# Tuning a nanobody against a bacterial gamma carbonic anhydrase family protein

The target is a bacterial protein of the gamma carbonic anhydrase family, possibly a single domain of it, with this sequence: MILAPYISSKPELIDPSTIFVAEGAVIRGYVILHPYVNIWFNAVIRGDCDRIEIGPGTNIQDGAVLHTDPEFPLSIGSNVTVGHQATLHGCQVGDECIIGMGACILNGAKIGKNSIIGAHALIPEGREIPPKSLVVGVPGKVVRQLGESDIERIRQNAAHYVEYAQLYKQRTQSSEDTVTASRNIPDNA

The binder is a nanobody of 122 residues, and it starts out as: QVQLQESGGGLVQAGGSLRLSCAASGNISNIFYTGWYRQAPGKEREFVAGILPVGYTNYADSVKGRFTISRDNAKNTVYLQMNSLKPEDTAVYYCAVPLWSPGGIGDFDQYWGQGTQVTVSS

We number residues sequentially along each chain, so the nanobody's positions follow no antibody scheme. Every structure here is modelled, and every gain or loss in binding is a prediction of how good the interface looks, with nothing measured.

The site has two parts. One is a helical face of the target carrying E152, R155, Q156, A159, H160, V162, E163 and Q166, a mix of charged and polar side chains with a small nonpolar patch. The other is a group of target loops bearing Y36, P56, G57, N79 and K113. The nanobody's CDR1 and CDR3 lie against the helical face, CDR2 spans both parts, and the framework joins in through Y37, F47 and D61.

Each variant makes one swap in the best design so far, which we call the incumbent.

## 1. Position 54 in CDR2

We begin with V to S at position 54, and the variant underperforms the starting design in silico. The binder's valine rests against target Q166 while its backbone forms a hydrogen bond with target Y36. Serine keeps neither contact and only brushes the residues around it. The likely reading is that valine's branched, nonpolar shape helps seat the loop, and serine is too small to do that job. Valine stays.

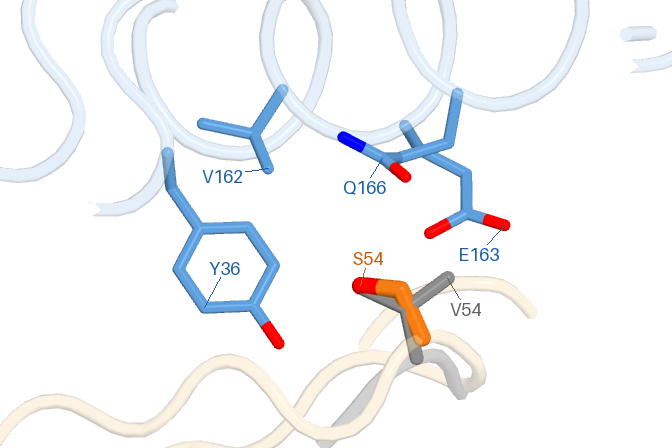
V to S at position 54 beside target Y36, V162, E163 and Q166, with the old side chain in gray, the new one in orange and the target's residues in blue. The close-ups each come from a single predicted structure, whose polar contacts are dashed; the text counts only contacts that most of the models share.

## 2. Position 32 in CDR1

With F to D at position 32, the design underperforms in silico. The phenylalanine ring lies across target H160 and E163. Aspartate still touches E163, but it loses H160 and brings one negative charge close to another. Repulsion is a plausible cause, so remember that glutamate as we go on. We keep phenylalanine.

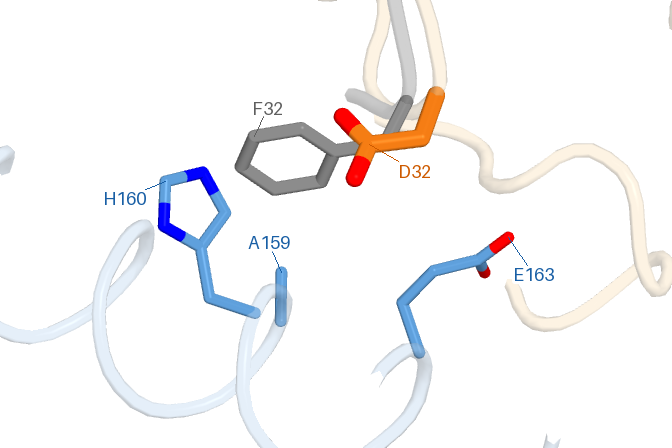
F to D at position 32, shown with target A159, H160 and E163.

## 3. Position 53 in CDR2

Next is P to R at position 53, which outperforms the incumbent in silico. Proline simply sits against target E163, whereas arginine forms a salt bridge with it. Elsewhere, binder V54 gains packing against target Y36, and binder Q110 loses its hydrogen bond to target Q156.

Pairing opposite charges may explain the gain. Removing proline also frees a backbone NH and lets the loop adjust, and this swap cannot separate those effects. The R53 design becomes the incumbent.

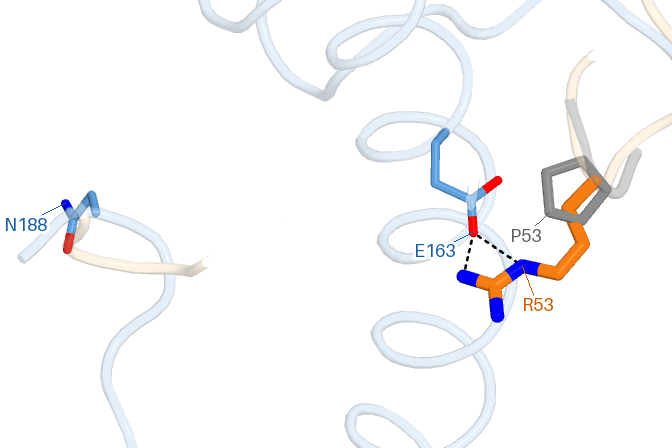
P to R at position 53, shown with target E163 and N188.

## 4. Position 110 in CDR3

Swapping Q to T at position 110 leaves the design level with the incumbent in silico. Glutamine at this point only grazes target E152 and Q156, and threonine makes a hydrogen bond to Q156. Meanwhile, binder N58 loses a hydrogen bond to target E96. One polar contact appears as another disappears, with no net benefit, and glutamine stays.

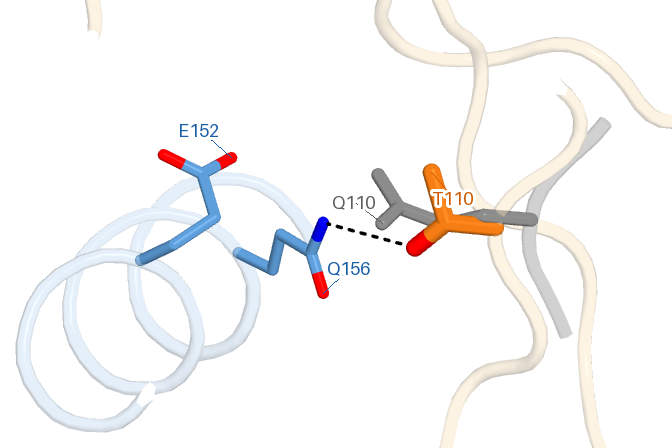
Q to T at position 110, shown with target E152 and Q156.

## 5. Position 107 in CDR3

D to V at position 107 makes no real difference in silico. Aspartate near target R153 might suggest a useful charge pair, but the two hardly meet, and valine finds no lasting contact with the target. This position appears to lie outside the working interface. The incumbent keeps its aspartate.

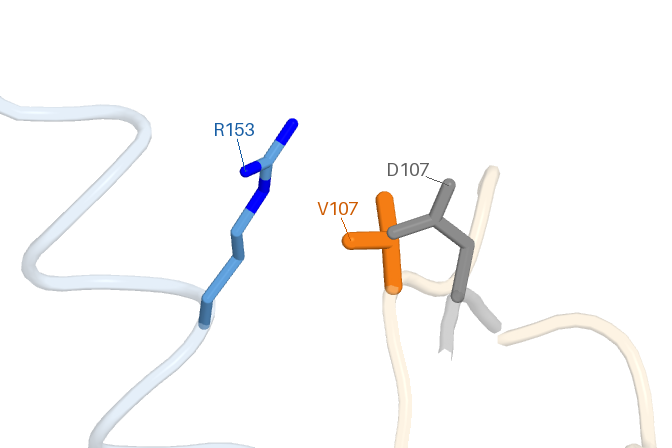
D to V at position 107, shown with target R153.

## 6. Position 54 in CDR2

Now we take V to H at position 54, and this variant underperforms in silico. Valine in the incumbent leans on target Y36 and Q166. Histidine keeps the Q166 contact and forms hydrogen bonds to Y36, through the backbone, and to target E163. Binder I105 also picks up target Y161.

That sounds like a richer interface, so the contacts do not readily explain the loss. Still, both serine and histidine are more polar than valine, and neither packs against Y36, which hints at a preference for a compact nonpolar group. Valine remains.

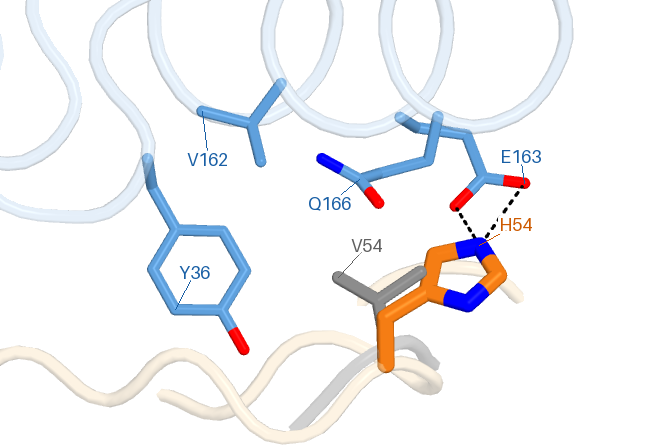
V to H at position 54, shown with target Y36, V162, E163 and Q166.

## 7. Position 98 in CDR3

The variant with P to L at position 98 outperforms the incumbent in silico. Proline scarcely reaches target Q156, while leucine extends far enough to pack against it. In the framework, binder E44 also comes into contact with target E148.

Although glutamine has a polar tip, its methylene groups offer a surface that a nonpolar neighbor can cover. Closing that gap probably helps, as may the release of proline's constraint on the backbone. We carry L98 forward alongside R53.

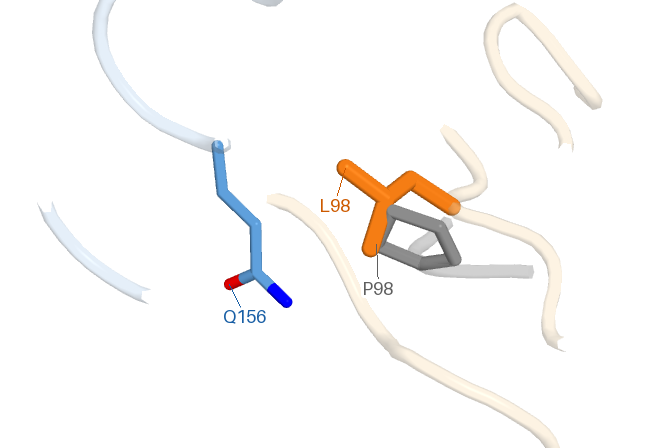
P to L at position 98, shown with target Q156.

## 8. Position 100 in CDR3

For W to F at position 100, the result in silico is a tie. Tryptophan covers target H160 and E163, and phenylalanine covers both and also touches target L167. Away from the swap, binder N58 loses a hydrogen bond to target N79. Either aromatic ring seems able to serve this part of the helix, and we stay with tryptophan.

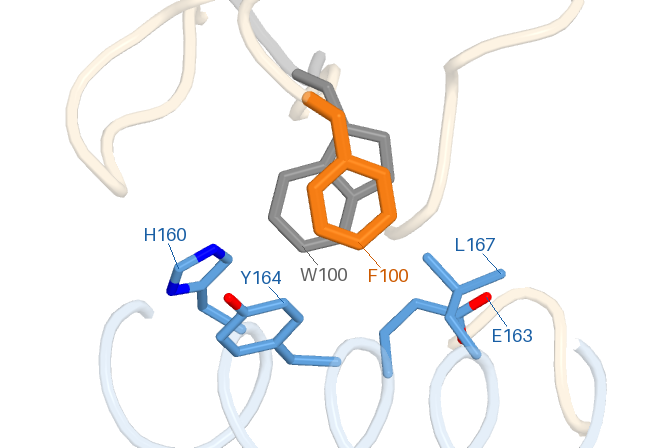
W to F at position 100, shown with target H160, E163, Y164 and L167.

## 9. Position 32 in CDR1

F to R at position 32 performs about as well as the incumbent in silico. Arginine gives up the ring's contact with target H160 and lies against target E163 without forming a salt bridge. Nearby, binder Y33 shifts from target A159 to Q156, and binder Y37 gains a hydrogen bond to Q156.

Compare this with aspartate. Both swaps lose H160, yet only the acidic one is penalized, which supports charge repulsion as the earlier problem. A positive charge earns nothing extra here, so phenylalanine stays.

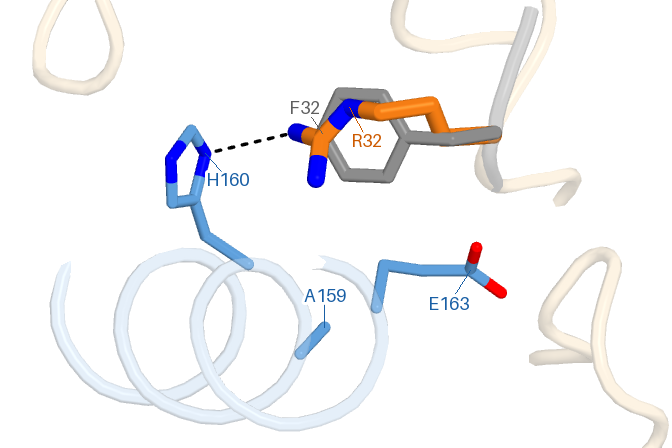
F to R at position 32, shown with target A159, H160 and E163.

## 10. Position 98 in CDR3

When we swap L to D at position 98, the design underperforms in silico. Leucine's packing against target Q156 dwindles to a glancing touch with aspartate, much as it was with proline. Aspartate is also charged and costly to shield from water. The position seems to reward real contact with Q156, and we keep leucine.

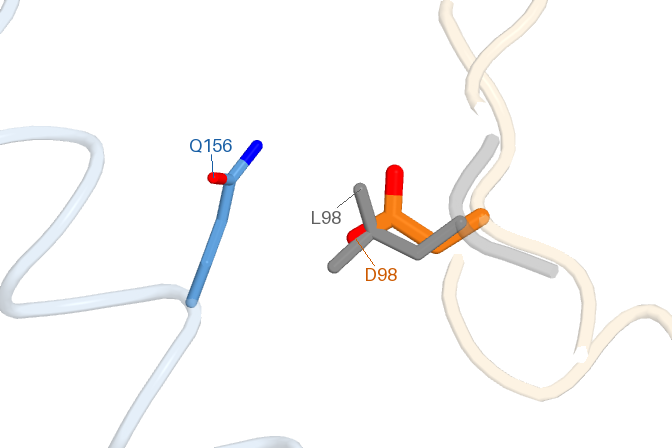
L to D at position 98, shown with target Q156.

## 11. Position 32 in CDR1

Here the swap is F to Y at position 32, and in silico it neither gains nor loses. Tyrosine holds on to target E163 but not H160. In CDR3, binder W100 gains target L167 while binder F108 lets go of H160. The added hydroxyl brings no new hydrogen bond to the target. So this position accepts either ring or an arginine, and has objected only to the acid. Phenylalanine is retained.

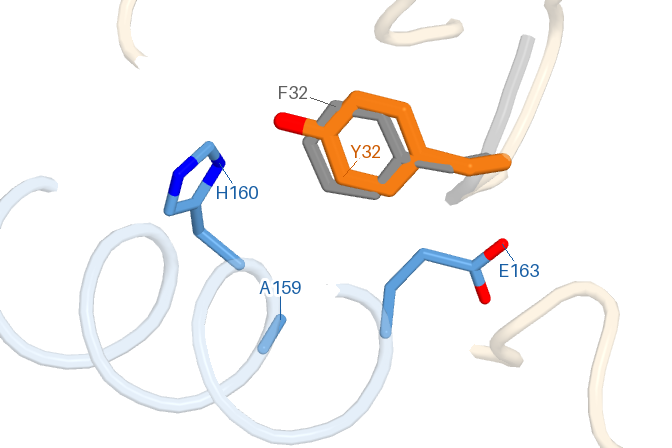
F to Y at position 32, shown with target A159, H160 and E163.

## 12. Position 108 in CDR3

F to Y at position 108 comes out even with the incumbent in silico. Phenylalanine touches both target Q156 and H160, while tyrosine touches H160 alone. The ring's contact with histidine survives, which may be enough, and the hydroxyl finds no partner on the target. We keep phenylalanine.

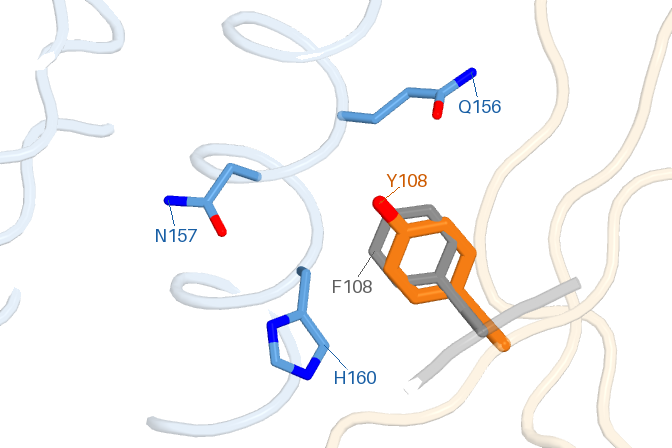
F to Y at position 108, shown with target Q156, N157 and H160.

## 13. Position 110 in CDR3

With Q to D at position 110, the variant underperforms the incumbent in silico. In the current model, glutamine again forms a hydrogen bond with target Q156, and the shorter aspartate makes only faint contact. Farther off, binder N58 loses its hydrogen bonds to target N79 and E96.

Threonine is short too, but it bonds to Q156 and is tolerated, so length alone is an unlikely explanation. A neutral polar group may suit this spot better than an acid, though the distant losses could also contribute. Glutamine stays.

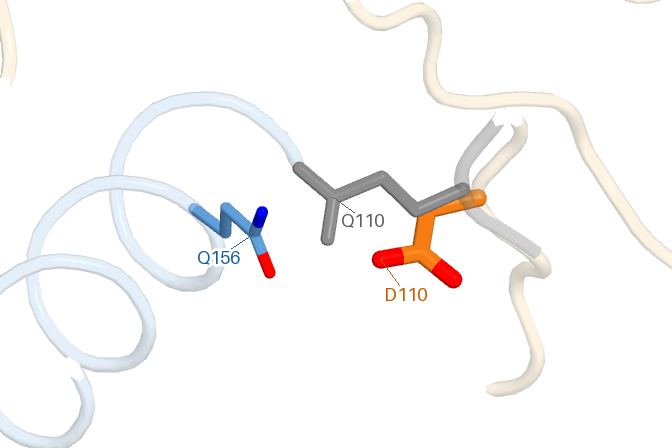
Q to D at position 110, shown with target Q156.

## 14. Position 56 in CDR2

Y to F at position 56 matches the incumbent in silico. The binder's tyrosine nestles among target Y36, P56, G57 and N79, with hydrogen bonds to N79 and the backbone of P56. Phenylalanine loses both bonds and the N79 contact, but still sits against the other three residues. Binder N58 loses its bond to N79 as well.

That all this costs so little suggests the ring does most of the work. Hydrogen bonds at a surface often just replace bonds to water. The incumbent keeps tyrosine.

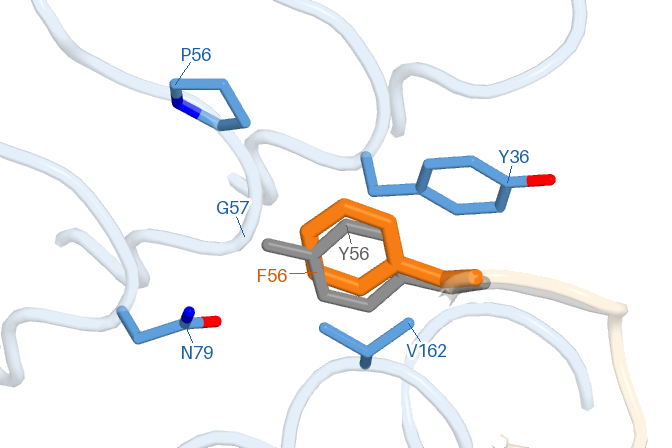
Y to F at binder position 56, shown with target Y36, P56, G57, N79 and V162.

## 15. Position 53 in CDR2

Exchanging R to K at position 53 has no clear effect in silico. In this comparison arginine only skims target E163, so the salt bridge we saw earlier is not a fixture. Lysine makes a backbone hydrogen bond to E163, and binder N58 loses its bond to target N79. Both residues are positive and both have the backbone NH that proline lacks, so either feature could be what matters. Arginine remains.

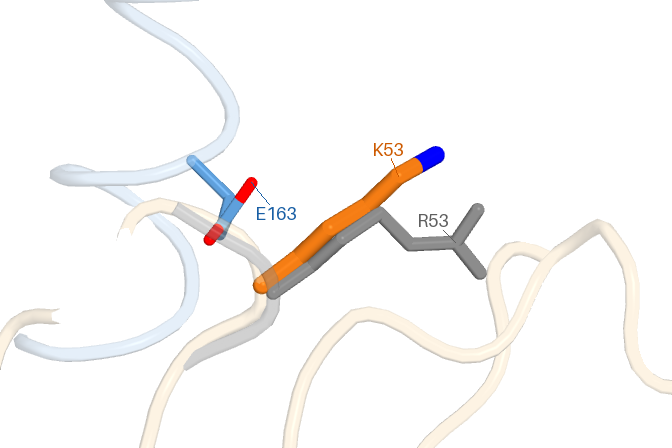
R to K at position 53, shown with target E163.

## 16. Position 58 in CDR2

We turn to N to L at position 58, which outperforms the incumbent in silico. Asparagine forms hydrogen bonds with target N79 and E96. Leucine gives up both and settles against target R155.

Recall how often those bonds vanish when other positions change, a sign that they may be marginal. Arginine has a long aliphatic stem, and covering it with leucine plausibly gives a more dependable contact. L58 joins R53 and L98 in the incumbent.

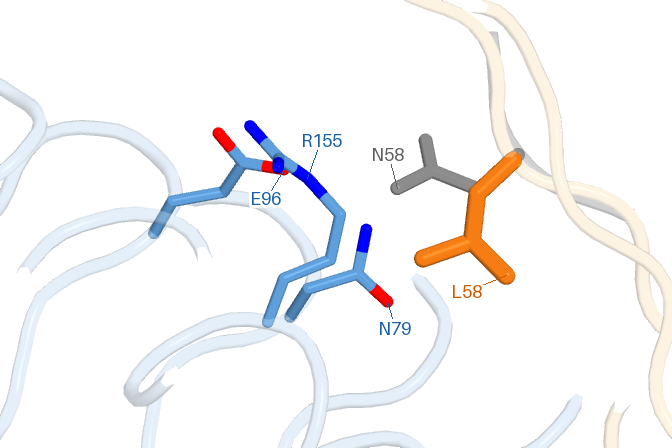
N to L at position 58, shown with target N79, E96 and R155.

## 17. Position 98 in CDR3

L to T at position 98 is on a par with the incumbent in silico. Threonine preserves the packing against target Q156 and adds a hydrogen bond to it. Other contacts reshuffle: binder F32 gains target A159, binder Y33 gains Q156, and binder R53 trades its backbone bond to target E163 for a salt bridge. Binder L52 loses its packing on E163, and V54 its backbone bond to that residue.

Across this position, leucine and threonine pack against Q156, while proline and aspartate hardly reach it and fare less well. Contact seems to matter more than strict hydrophobicity. We keep leucine.

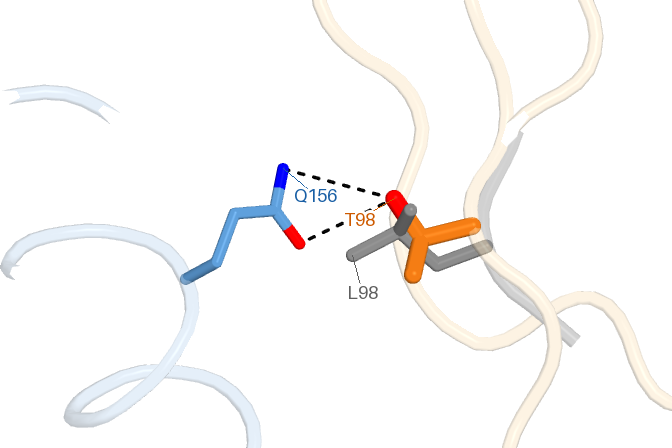
L to T at position 98, shown with target Q156.

## 18. Position 105 in CDR3

The swap of I to L at position 105 leaves performance in silico essentially unchanged. Both residues make a backbone hydrogen bond to target H160 and rest against target Y164. Moving the branch point of the side chain disturbs neither contact, so the exact shape seems to matter little between these two. Isoleucine stays.

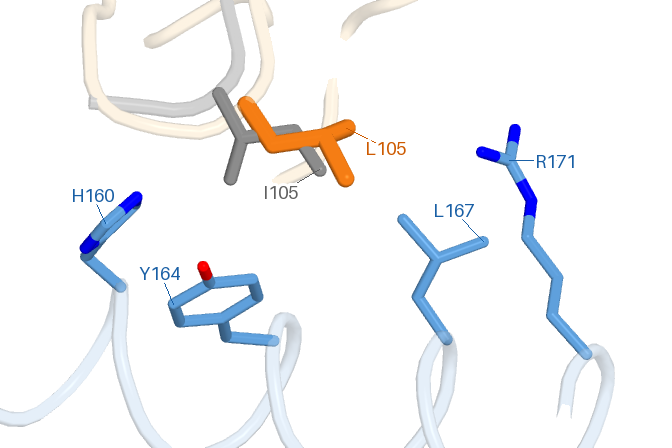
I to L at position 105, shown with target H160, Y164, L167 and R171.

## The resulting design and what the target wants

The best design carries three swaps: P to R at position 53, N to L at position 58 and P to L at position 98. It far outperforms the starting nanobody in silico, and its interface is predicted with confidence.

Its sequence is: QVQLQESGGGLVQAGGSLRLSCAASGNISNIFYTGWYRQAPGKEREFVAGILRVGYTLYADSVKGRFTISRDNAKNTVYLQMNSLKPEDTAVYYCAVLLWSPGGIGDFDQYWGQGTQVTVSS

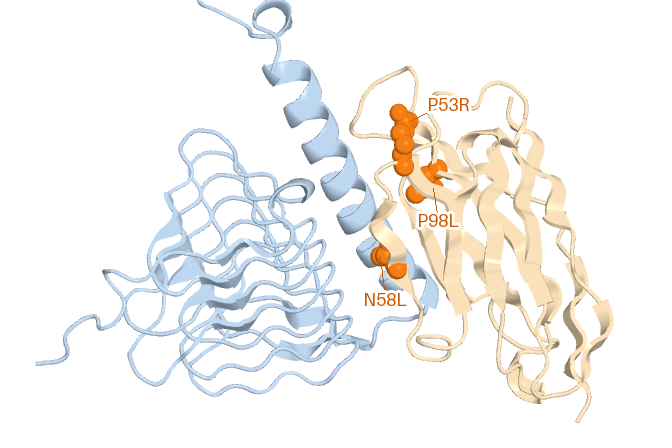
The whole final complex, with the target in pale blue, the binder in pale orange and the side chains that differ from the start as orange spheres.

The predictions favor a binder that covers the helical face closely, including the nonpolar stems of its polar residues. That means leucine at position 58 against target R155, and leucine or threonine at 98 against target Q156. Around target H160, aromatic rings at 100 and 108 serve well, and isoleucine or leucine at 105 covers target Y164. Position 32 takes an aromatic ring or arginine.

In CDR2, they favor arginine or lysine over proline at 53, beside target E163, and a compact valine at 54, between target Y36 and Q166. Position 56 suits an aromatic ring against the target's loops, with the hydroxyl optional. Position 110 suits a neutral polar side chain, and 107 appears to matter little. Binder Y33, Y37, E44, F47, L52 and D61 also support the modelled interface, the last through a salt bridge with target K113, but their preferences remain untested.

What the predictions disfavor is aspartate at 32, 98 or 110, close to target E163 or Q156, and serine or histidine at 54. They also give little reward for extra hydrogen bonds alone, and generally prefer a side chain that fits snugly against this surface.